The target is an HTH lysR-type domain-containing protein.

Target sequence: MWELNRLRVWRAVAATGSVVAAAKSLNYTPATVSQHITTLQKAVGAPLYQRSGRGIEITELGRRLADDSAEVFTAVGRLDDLVEGFRNVNRPRLKIAAFTSFNARLLPGIIETVAKDHPNLRFDIQLNEPAKNRRGHCLIEIRAEVPQDGEIHLPEMRRIPLFDDDYRVVVPEGHRFAGRESVPFIDLEDEHWVDYDMWAGPSSKVVDHACAAAGFERRSFAACEDDFAALALIASSMGITALPRLSTLQLPPGLAAVDLTDPVPMRRVVMHVREKDAHLPHVRAFAAATEAAVQSHLTTP

Starting binder: MKTITLENKAGEKLRVTVDYRIKELSDGEKQLTAIRVLNYENQSATFFRGPDDKIYILLRGEWYSFPASELGLS

Modelled complex:
Amino acid sequence: MWELNRLRVWRAVAATGSVVAAAKSLNYTPATVSQHITTLQKAVGAPLYQRSGRGIEITELGRRLADDSAEVFTAVGRLDDLVEGFRNVNRPRLKIAAFTSFNARLLPGIIETVAKDHPNLRFDIQLNEPAKNRRGHCLIEIRAEVPQDGEIHLPEMRRIPLFDDDYRVVVPEGHRFAGRESVPFIDLEDEHWVDYDMWAGPSSKVVDHACAAAGFERRSFAACEDDFAALALIASSMGITALPRLSTLQLPPGLAAVDLTDPVPMRRVVMHVREKDAHLPHVRAFAAATEAAVQSHLTTP
Amino acid sequence: MKTITLENKAGEKLRVTVDYRIKELSDGEKQLTAIRVLNYENQSATFFRGPDDKIYILLRGEWYSFPASELGLS
Repeated sequence: MWELNRLRVWRAVAATGSVVAAAKSLNYTPATVSQHITTLQKAVGAPLYQRSGRGIEITELGRRLADDSAEVFTAVGRLDDLVEGFRNVNRPRLKIAAFTSFNARLLPGIIETVAKDHPNLRFDIQLNEPAKNRRGHCLIEIRAEVPQDGEIHLPEMRRIPLFDDDYRVVVPEGHRFAGRESVPFIDLEDEHWVDYDMWAGPSSKVVDHACAAAGFERRSFAACEDDFAALALIASSMGITALPRLSTLQLPPGLAAVDLTDPVPMRRVVMHVREKDAHLPHVRAFAAATEAAVQSHLTTP
Repeated sequence: MKTITLENKAGEKLRVTVDYRIKELSDGEKQLTAIRVLNYENQSATFFRGPDDKIYILLRGEWYSFPASELGLS
């Protein structure tokens, strides 16, 4: 009774909280998405969501179905990998999912190192976006954890902690914080904030926890689709933000990053590797190169 | 969800349906924390609140605005 495409559609709706958002991520019309969900609900015999004022409310069954079906799509992904392996035995493909700052700052050096000893290796790099990644987990998943939420464990994957990535405040160069060695987090209370993680993602949670620990609620002046857009607004003196250190390594002109204290907001960067493939030479090489890149990053002033 | 009318600098109007989130702070202040425009591929939109009590929203490379009161903000 299960049809994978309908289940994939449901997972997209559950991840985004919106039929229209899910439709966009899947290249469907909203009507097509609604039809898939209606058919799935009929087959299951219960509603997966209900209208709730300003949006949709996902039922408990709907949430559980989205969560528990992850293993189905991981298994489908393994079949895809199997077929690709037989077609390209001399040109293996390494599929990596990570987040933007990791891909921008650490991943290029890692790939360069691995490619030297594995010249026929192909790299397939994706973002860990809930709305878009409904095909299951890649062979390698690099994720940011919110420490207060606990550890992320993925089925049949080995979790390898990499490092803690502390957050810094980013301000215009002329700001009173610029040039200081550090700023206590409470000193950000009266600033206008530019947010970059609208829909309560990991960075928003890290910053929220830090604000709560310091005893205040931040006042958002602006919110952006990503940290790149946020940096542009900050460079125009529209406010400040808190970004992971990885995102502050090469700031555009006109910006300064300053260390934070009491608390130091932090995310935990973790690599997950598919257990059954962890022994493969190119996978071991990638893992080793990643650990070396992390150590180099941690020792660079 | 709400249907609102956006206006650009040239005075051109665009009627859209938005999905949005508002957070109420402990002192009773309300602030817009997220917005996406459902008519245009449902992308989250960069926004800010101007000193004129309008919300400015970036849509398809162009800035539009609407009164903050349309979302119950003051």

All structures and binding outcomes here are computed predictions, not laboratory measurements.

What happens if the binder's Ser26 goes to Arg and Phe48 to Leu? The design scores about level with the start, which remains the reference, the best design so far. In its loop, Arg26 keeps a backbone hydrogen bond to target Glu217 and adds a salt bridge to it, plus a hydrogen bond to Gly215's backbone. On its strand, Leu48 still touches target Ala222 but loses Phe221, so gain and loss may cancel.

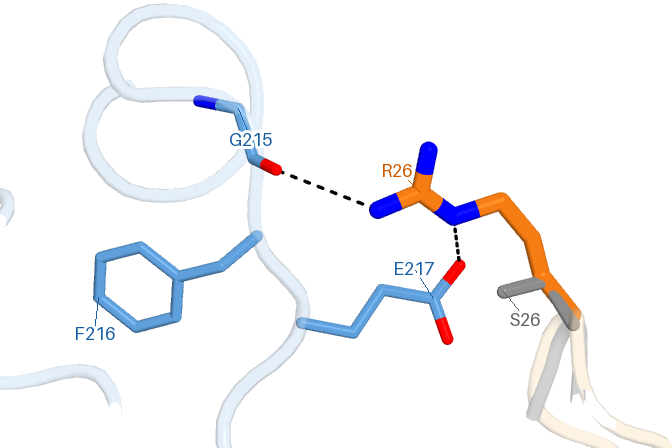
Ser26 to Arg, with the old side chain gray, the new one orange, and target Gly215, Phe216 and Glu217 blue. Here and below, any dashes link polar atoms that lie close in one sampled model; only those that persist from model to model count as bonds in the text.

How about Phe47 to Ile with Phe48 to Val? This pair scores above the start and becomes the reference. Ile47 preserves the contacts with target Met198 and Ala223, while Val48 keeps Phe221 and gives up Ala222. The binder shifts, and its Lys23 gains a salt bridge to target Asp208. Both new residues are beta-branched, which may suit a strand that pairs with the target's backbone, though neither can be credited alone.

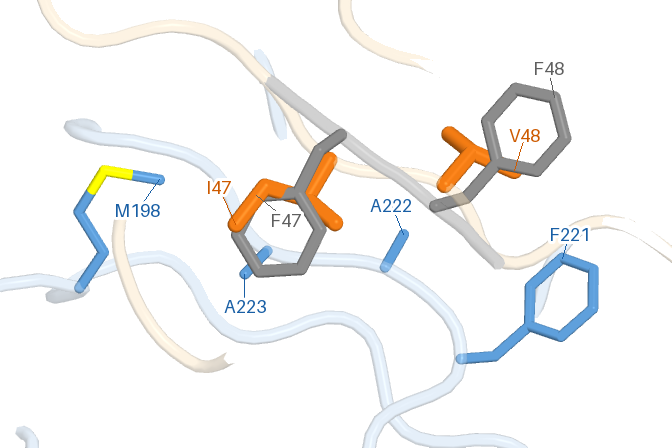
Phe47 to Ile and Phe48 to Val by target Met198 and Phe221 through Ala223, with the old binder overlaid on the new pose.

What does Asn39 to Asp do in a binder loop? It scores above the reference and is carried forward. Asn39 only grazes target Thr16 and Gly17, and Asp39 has no lasting partner, so the benefit is probably indirect. As the binder repositions, its Arg36, Leu38 and Asn42 gain hydrogen bonds to target Thr16, Lys24 and Ala21, respectively.

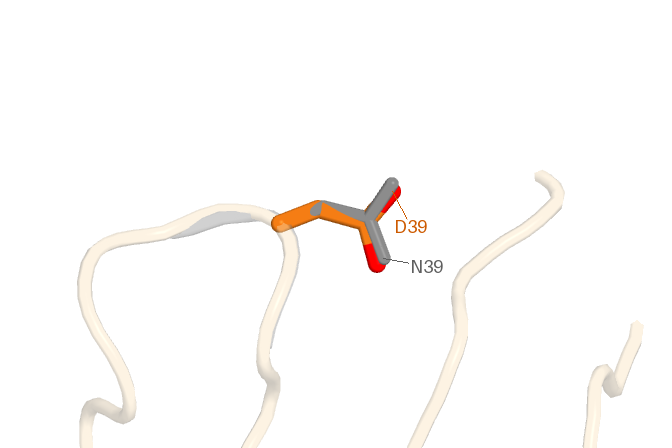
Asn39 to Asp, with the old binder overlaid on the new pose and no target residue near enough to draw.

What if two strand residues change, Arg21 to Phe and Arg36 to Gln? The result scores far below the reference. Both replacements still lie against target Trp199, and Phe21 also reaches Ser18 and Val20, but the arginines' hydrogen bonds to the backbone of target Thr16 disappear. The binder moves and sheds three other hydrogen bonds, suggesting that the added packing cannot replace this polar network.

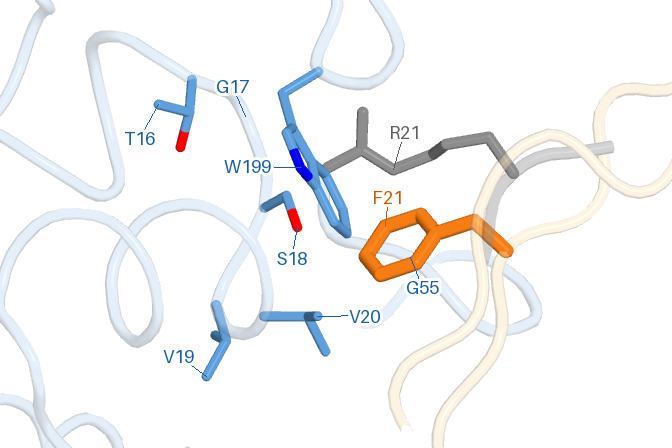
Arg21 to Phe near target Thr16, Ser18, Val20 and Trp199.

How does Glu29 to Lys fare alongside Arg49 to His? The design scores above the reference, and both strand swaps stay. Lys29 gives up a salt bridge to target Arg219, while His49 keeps arginine's backbone pairing and packing with target Phe221. Elsewhere, binder Lys23 settles against target Glu217 and binder Val48 against Met238, though binder Leu38 loses its hydrogen bond. The new packing may outweigh the losses, but either swap could be responsible.

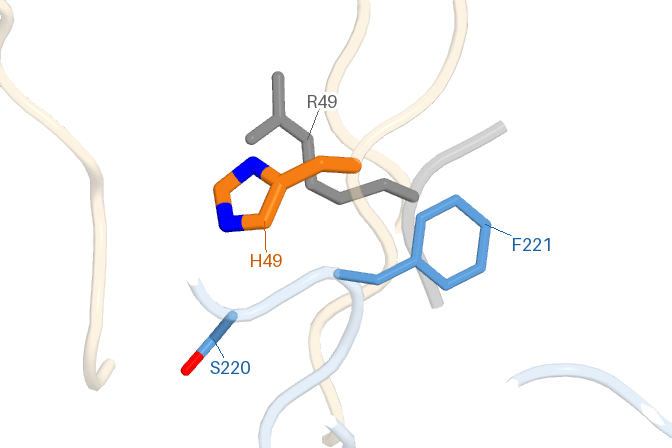
Arg49 to His beside target Ser220 and Phe221.

And Asp19 to Lys, combined with His49 to Arg? This step scores far below the reference. Strand position 19 only brushes target Trp199 either way. Arg49 holds on to target Phe221 and adds contacts with Ser220, while binder Lys23 leaves target Glu217 for Asp208. These contacts do not readily explain so large a drop.

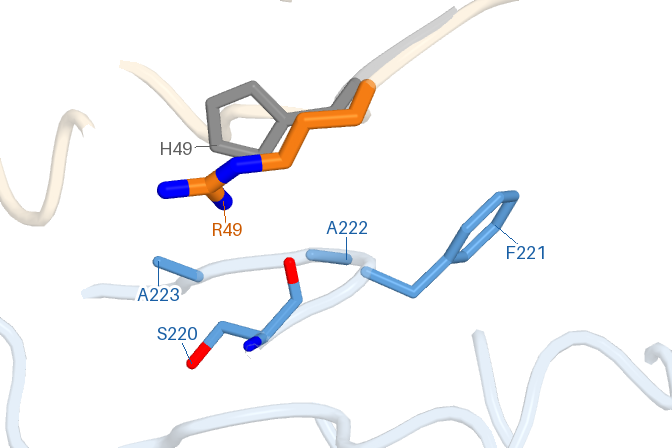
His49 to Arg alongside target Ser220 through Ala223.

What comes of Ile47 to Tyr with His49 to Ile? Together they score far below the reference. The backbone pairing survives, and Tyr47 adds a contact with target Ala222. However, binder Val48 loses target Met238, and binder Lys23 loses Glu217. The bulkier tyrosine may seat the strand less well, but removing histidine could matter just as much.

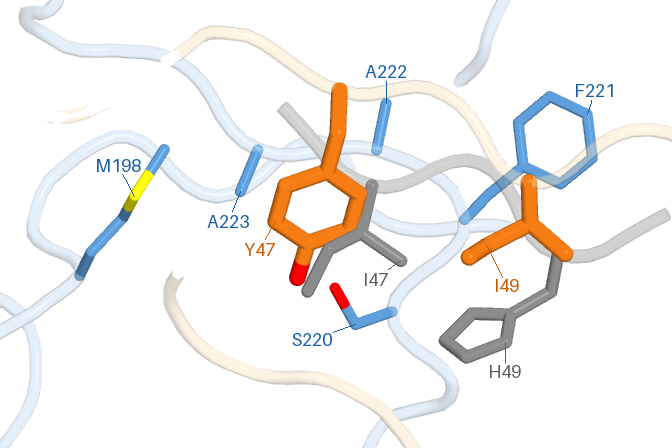
Ile47 to Tyr and His49 to Ile with target Met198 and Ser220 through Ala223.

Where do two loop swaps, Glu41 to Asp and Thr46 to Leu, leave the design? It scores below the reference. Asp41 stays against target Lys24, adding a salt bridge and a backbone hydrogen bond. Leu46 keeps target Cys224 and extends to Leu233. The contacts leave this decline unexplained, a reminder that more of them need not mean stronger predicted binding.

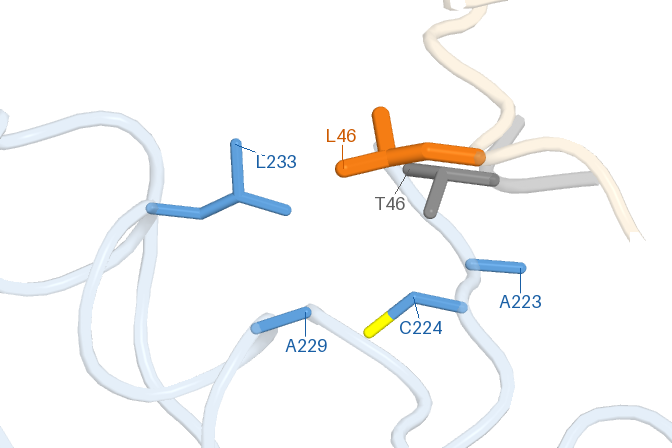
Thr46 to Leu among target Ala223, Cys224, Ala229 and Leu233.

What is the effect of Ser26 to Glu? The swap scores below the reference. The loop's backbone hydrogen bond to target Glu217 remains, but serine's side-chain bond is lost, and two negative charges now sit close together. Repulsion is a plausible cost, consistent with the earlier design that tolerates arginine here.

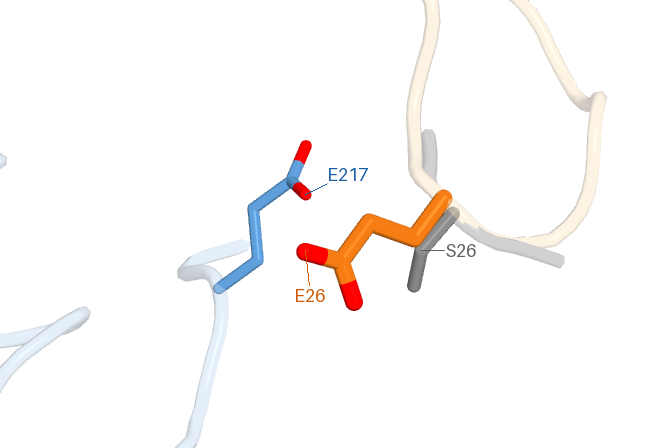
Ser26 to Glu next to target Glu217.

Next door, does Asp27 to Glu make a difference? It does, scoring below the reference. Asp27 forms a salt bridge with target Arg219, whereas Glu27 finds no stable partner. Binder Lys23 also moves off target Glu217, toward Asp208 and the like-charged Arg218. Since the swap preserves charge, side-chain length seems to matter in this loop.

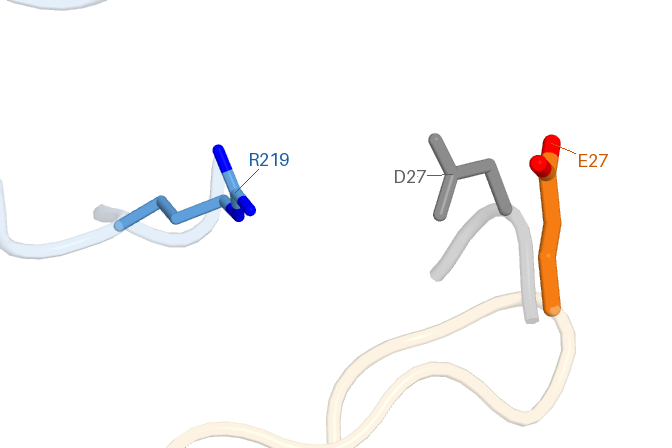
Asp27 to Glu with target Arg219.

How does the binder respond to Leu25 to Ile? The variant scores far below the reference. Both side chains rest on target Arg219 from the same strand, but the neighbors rearrange: binder Ser26 trades its two hydrogen bonds with target Glu217 for a different one, and binder Lys23 slips off that residue. Branching closer to the backbone may disturb the fit of this whole stretch.

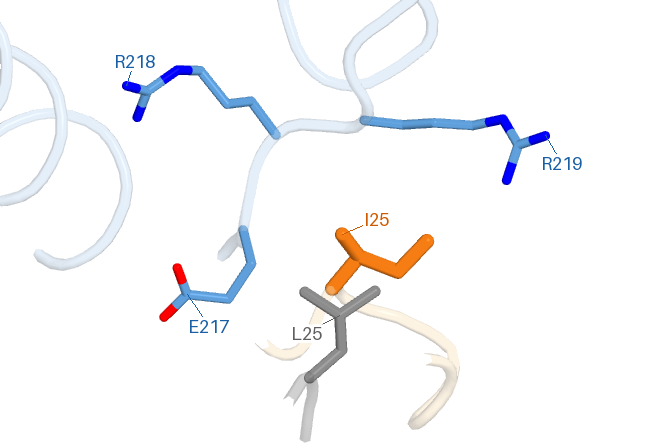
Leu25 to Ile by target Glu217, Arg218 and Arg219.

What about Gln31 to Ala? This design scores far below the reference. Glutamine reaches from its strand to hydrogen-bond with the backbone of target Ser220, which the short, nonpolar alanine cannot do. Binder Lys23 also loses target Glu217, and a new hydrogen bond from binder Arg21 to target Trp199 apparently does not compensate.

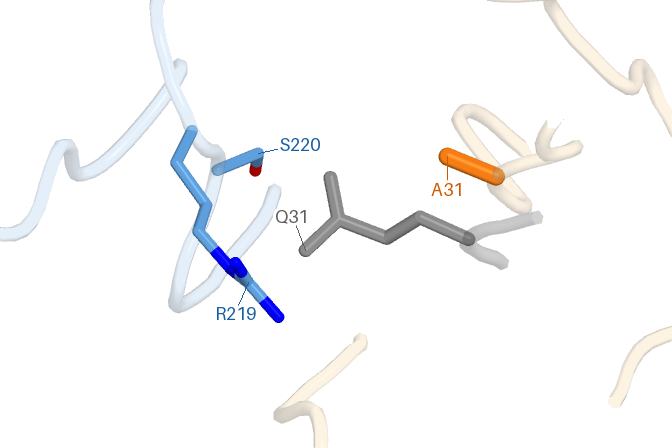
Gln31 to Ala near target Arg219 and Ser220.

What follows from pairing Leu25 to Ala with Arg36 to Asn? The combination scores far below the reference. Ala25 no longer reaches target Arg219, although Asn36 still touches Trp199. The binder shifts, breaking its Asp27 salt bridge and its Ser44 hydrogen bond to target Trp199. Shorter side chains may loosen both patches, but the two effects cannot be separated.

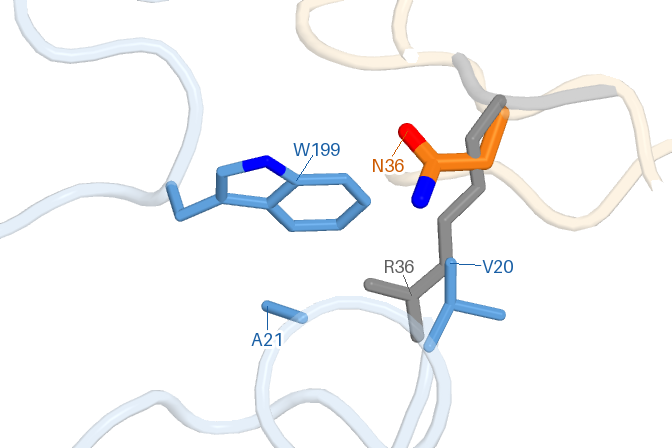
Arg36 to Asn near target Val20, Ala21 and Trp199, with the old binder overlaid on the new pose.

How does Lys23 to Ile turn out? It scores far below the reference. Lys23 lies against target Glu217, whereas the isoleucine variant cannot be placed reliably on the target, so its contacts are unknown. A long, positive side chain probably suits this strand position near the target's acidic Asp208 and Glu217.

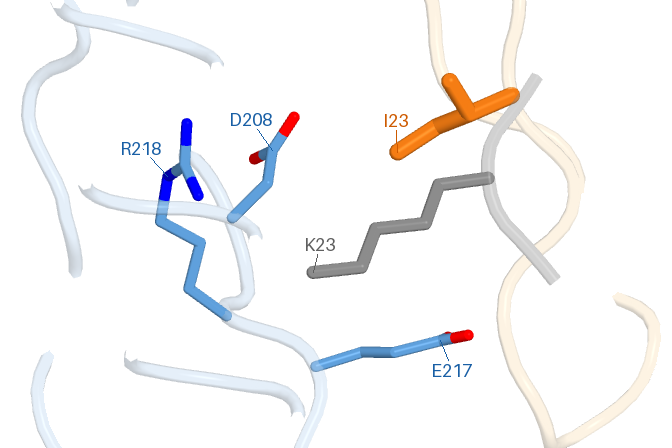
Lys23 to Ile with target Asp208, Glu217 and Arg218.

The best design overall carries Glu29 to Lys, Asn39 to Asp, Phe47 to Ile, Phe48 to Val and Arg49 to His. It scores far above the start, and its interface is predicted with confidence.

Final binder: MKTITLENKAGEKLRVTVDYRIKELSDGKKQLTAIRVLDYENQSATIVHGPDDKIYILLRGEWYSFPASELGLS

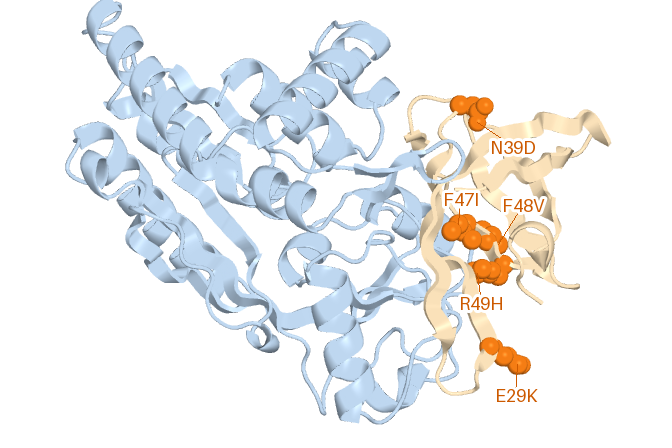
The final complex, with the target pale blue, the binder pale orange, and side chains changed from the start as orange spheres.

For this target, the predictions favor a binder strand that pairs with the backbone of target Phe221 and Ala223. Compact hydrophobic residues at binder positions 47 and 48, together with His49, cover target Met198, Phe221 and Met238. Around target Trp199, the favored arrangement keeps the binder's long Arg21 and Arg36 and a hydrogen bond from Ser44, with Asp39 just outside the interface.

Along target Glu217 through Ser220, the predictions favor precise fits from the binder: lysine at 23, leucine at 25, serine at 26, a short acid at 27 and a hydrogen-bonding glutamine at 31. They argue against placing an acid beside target Glu217, trimming side chains that reach the target's backbone, or assuming that a conservative swap is harmless.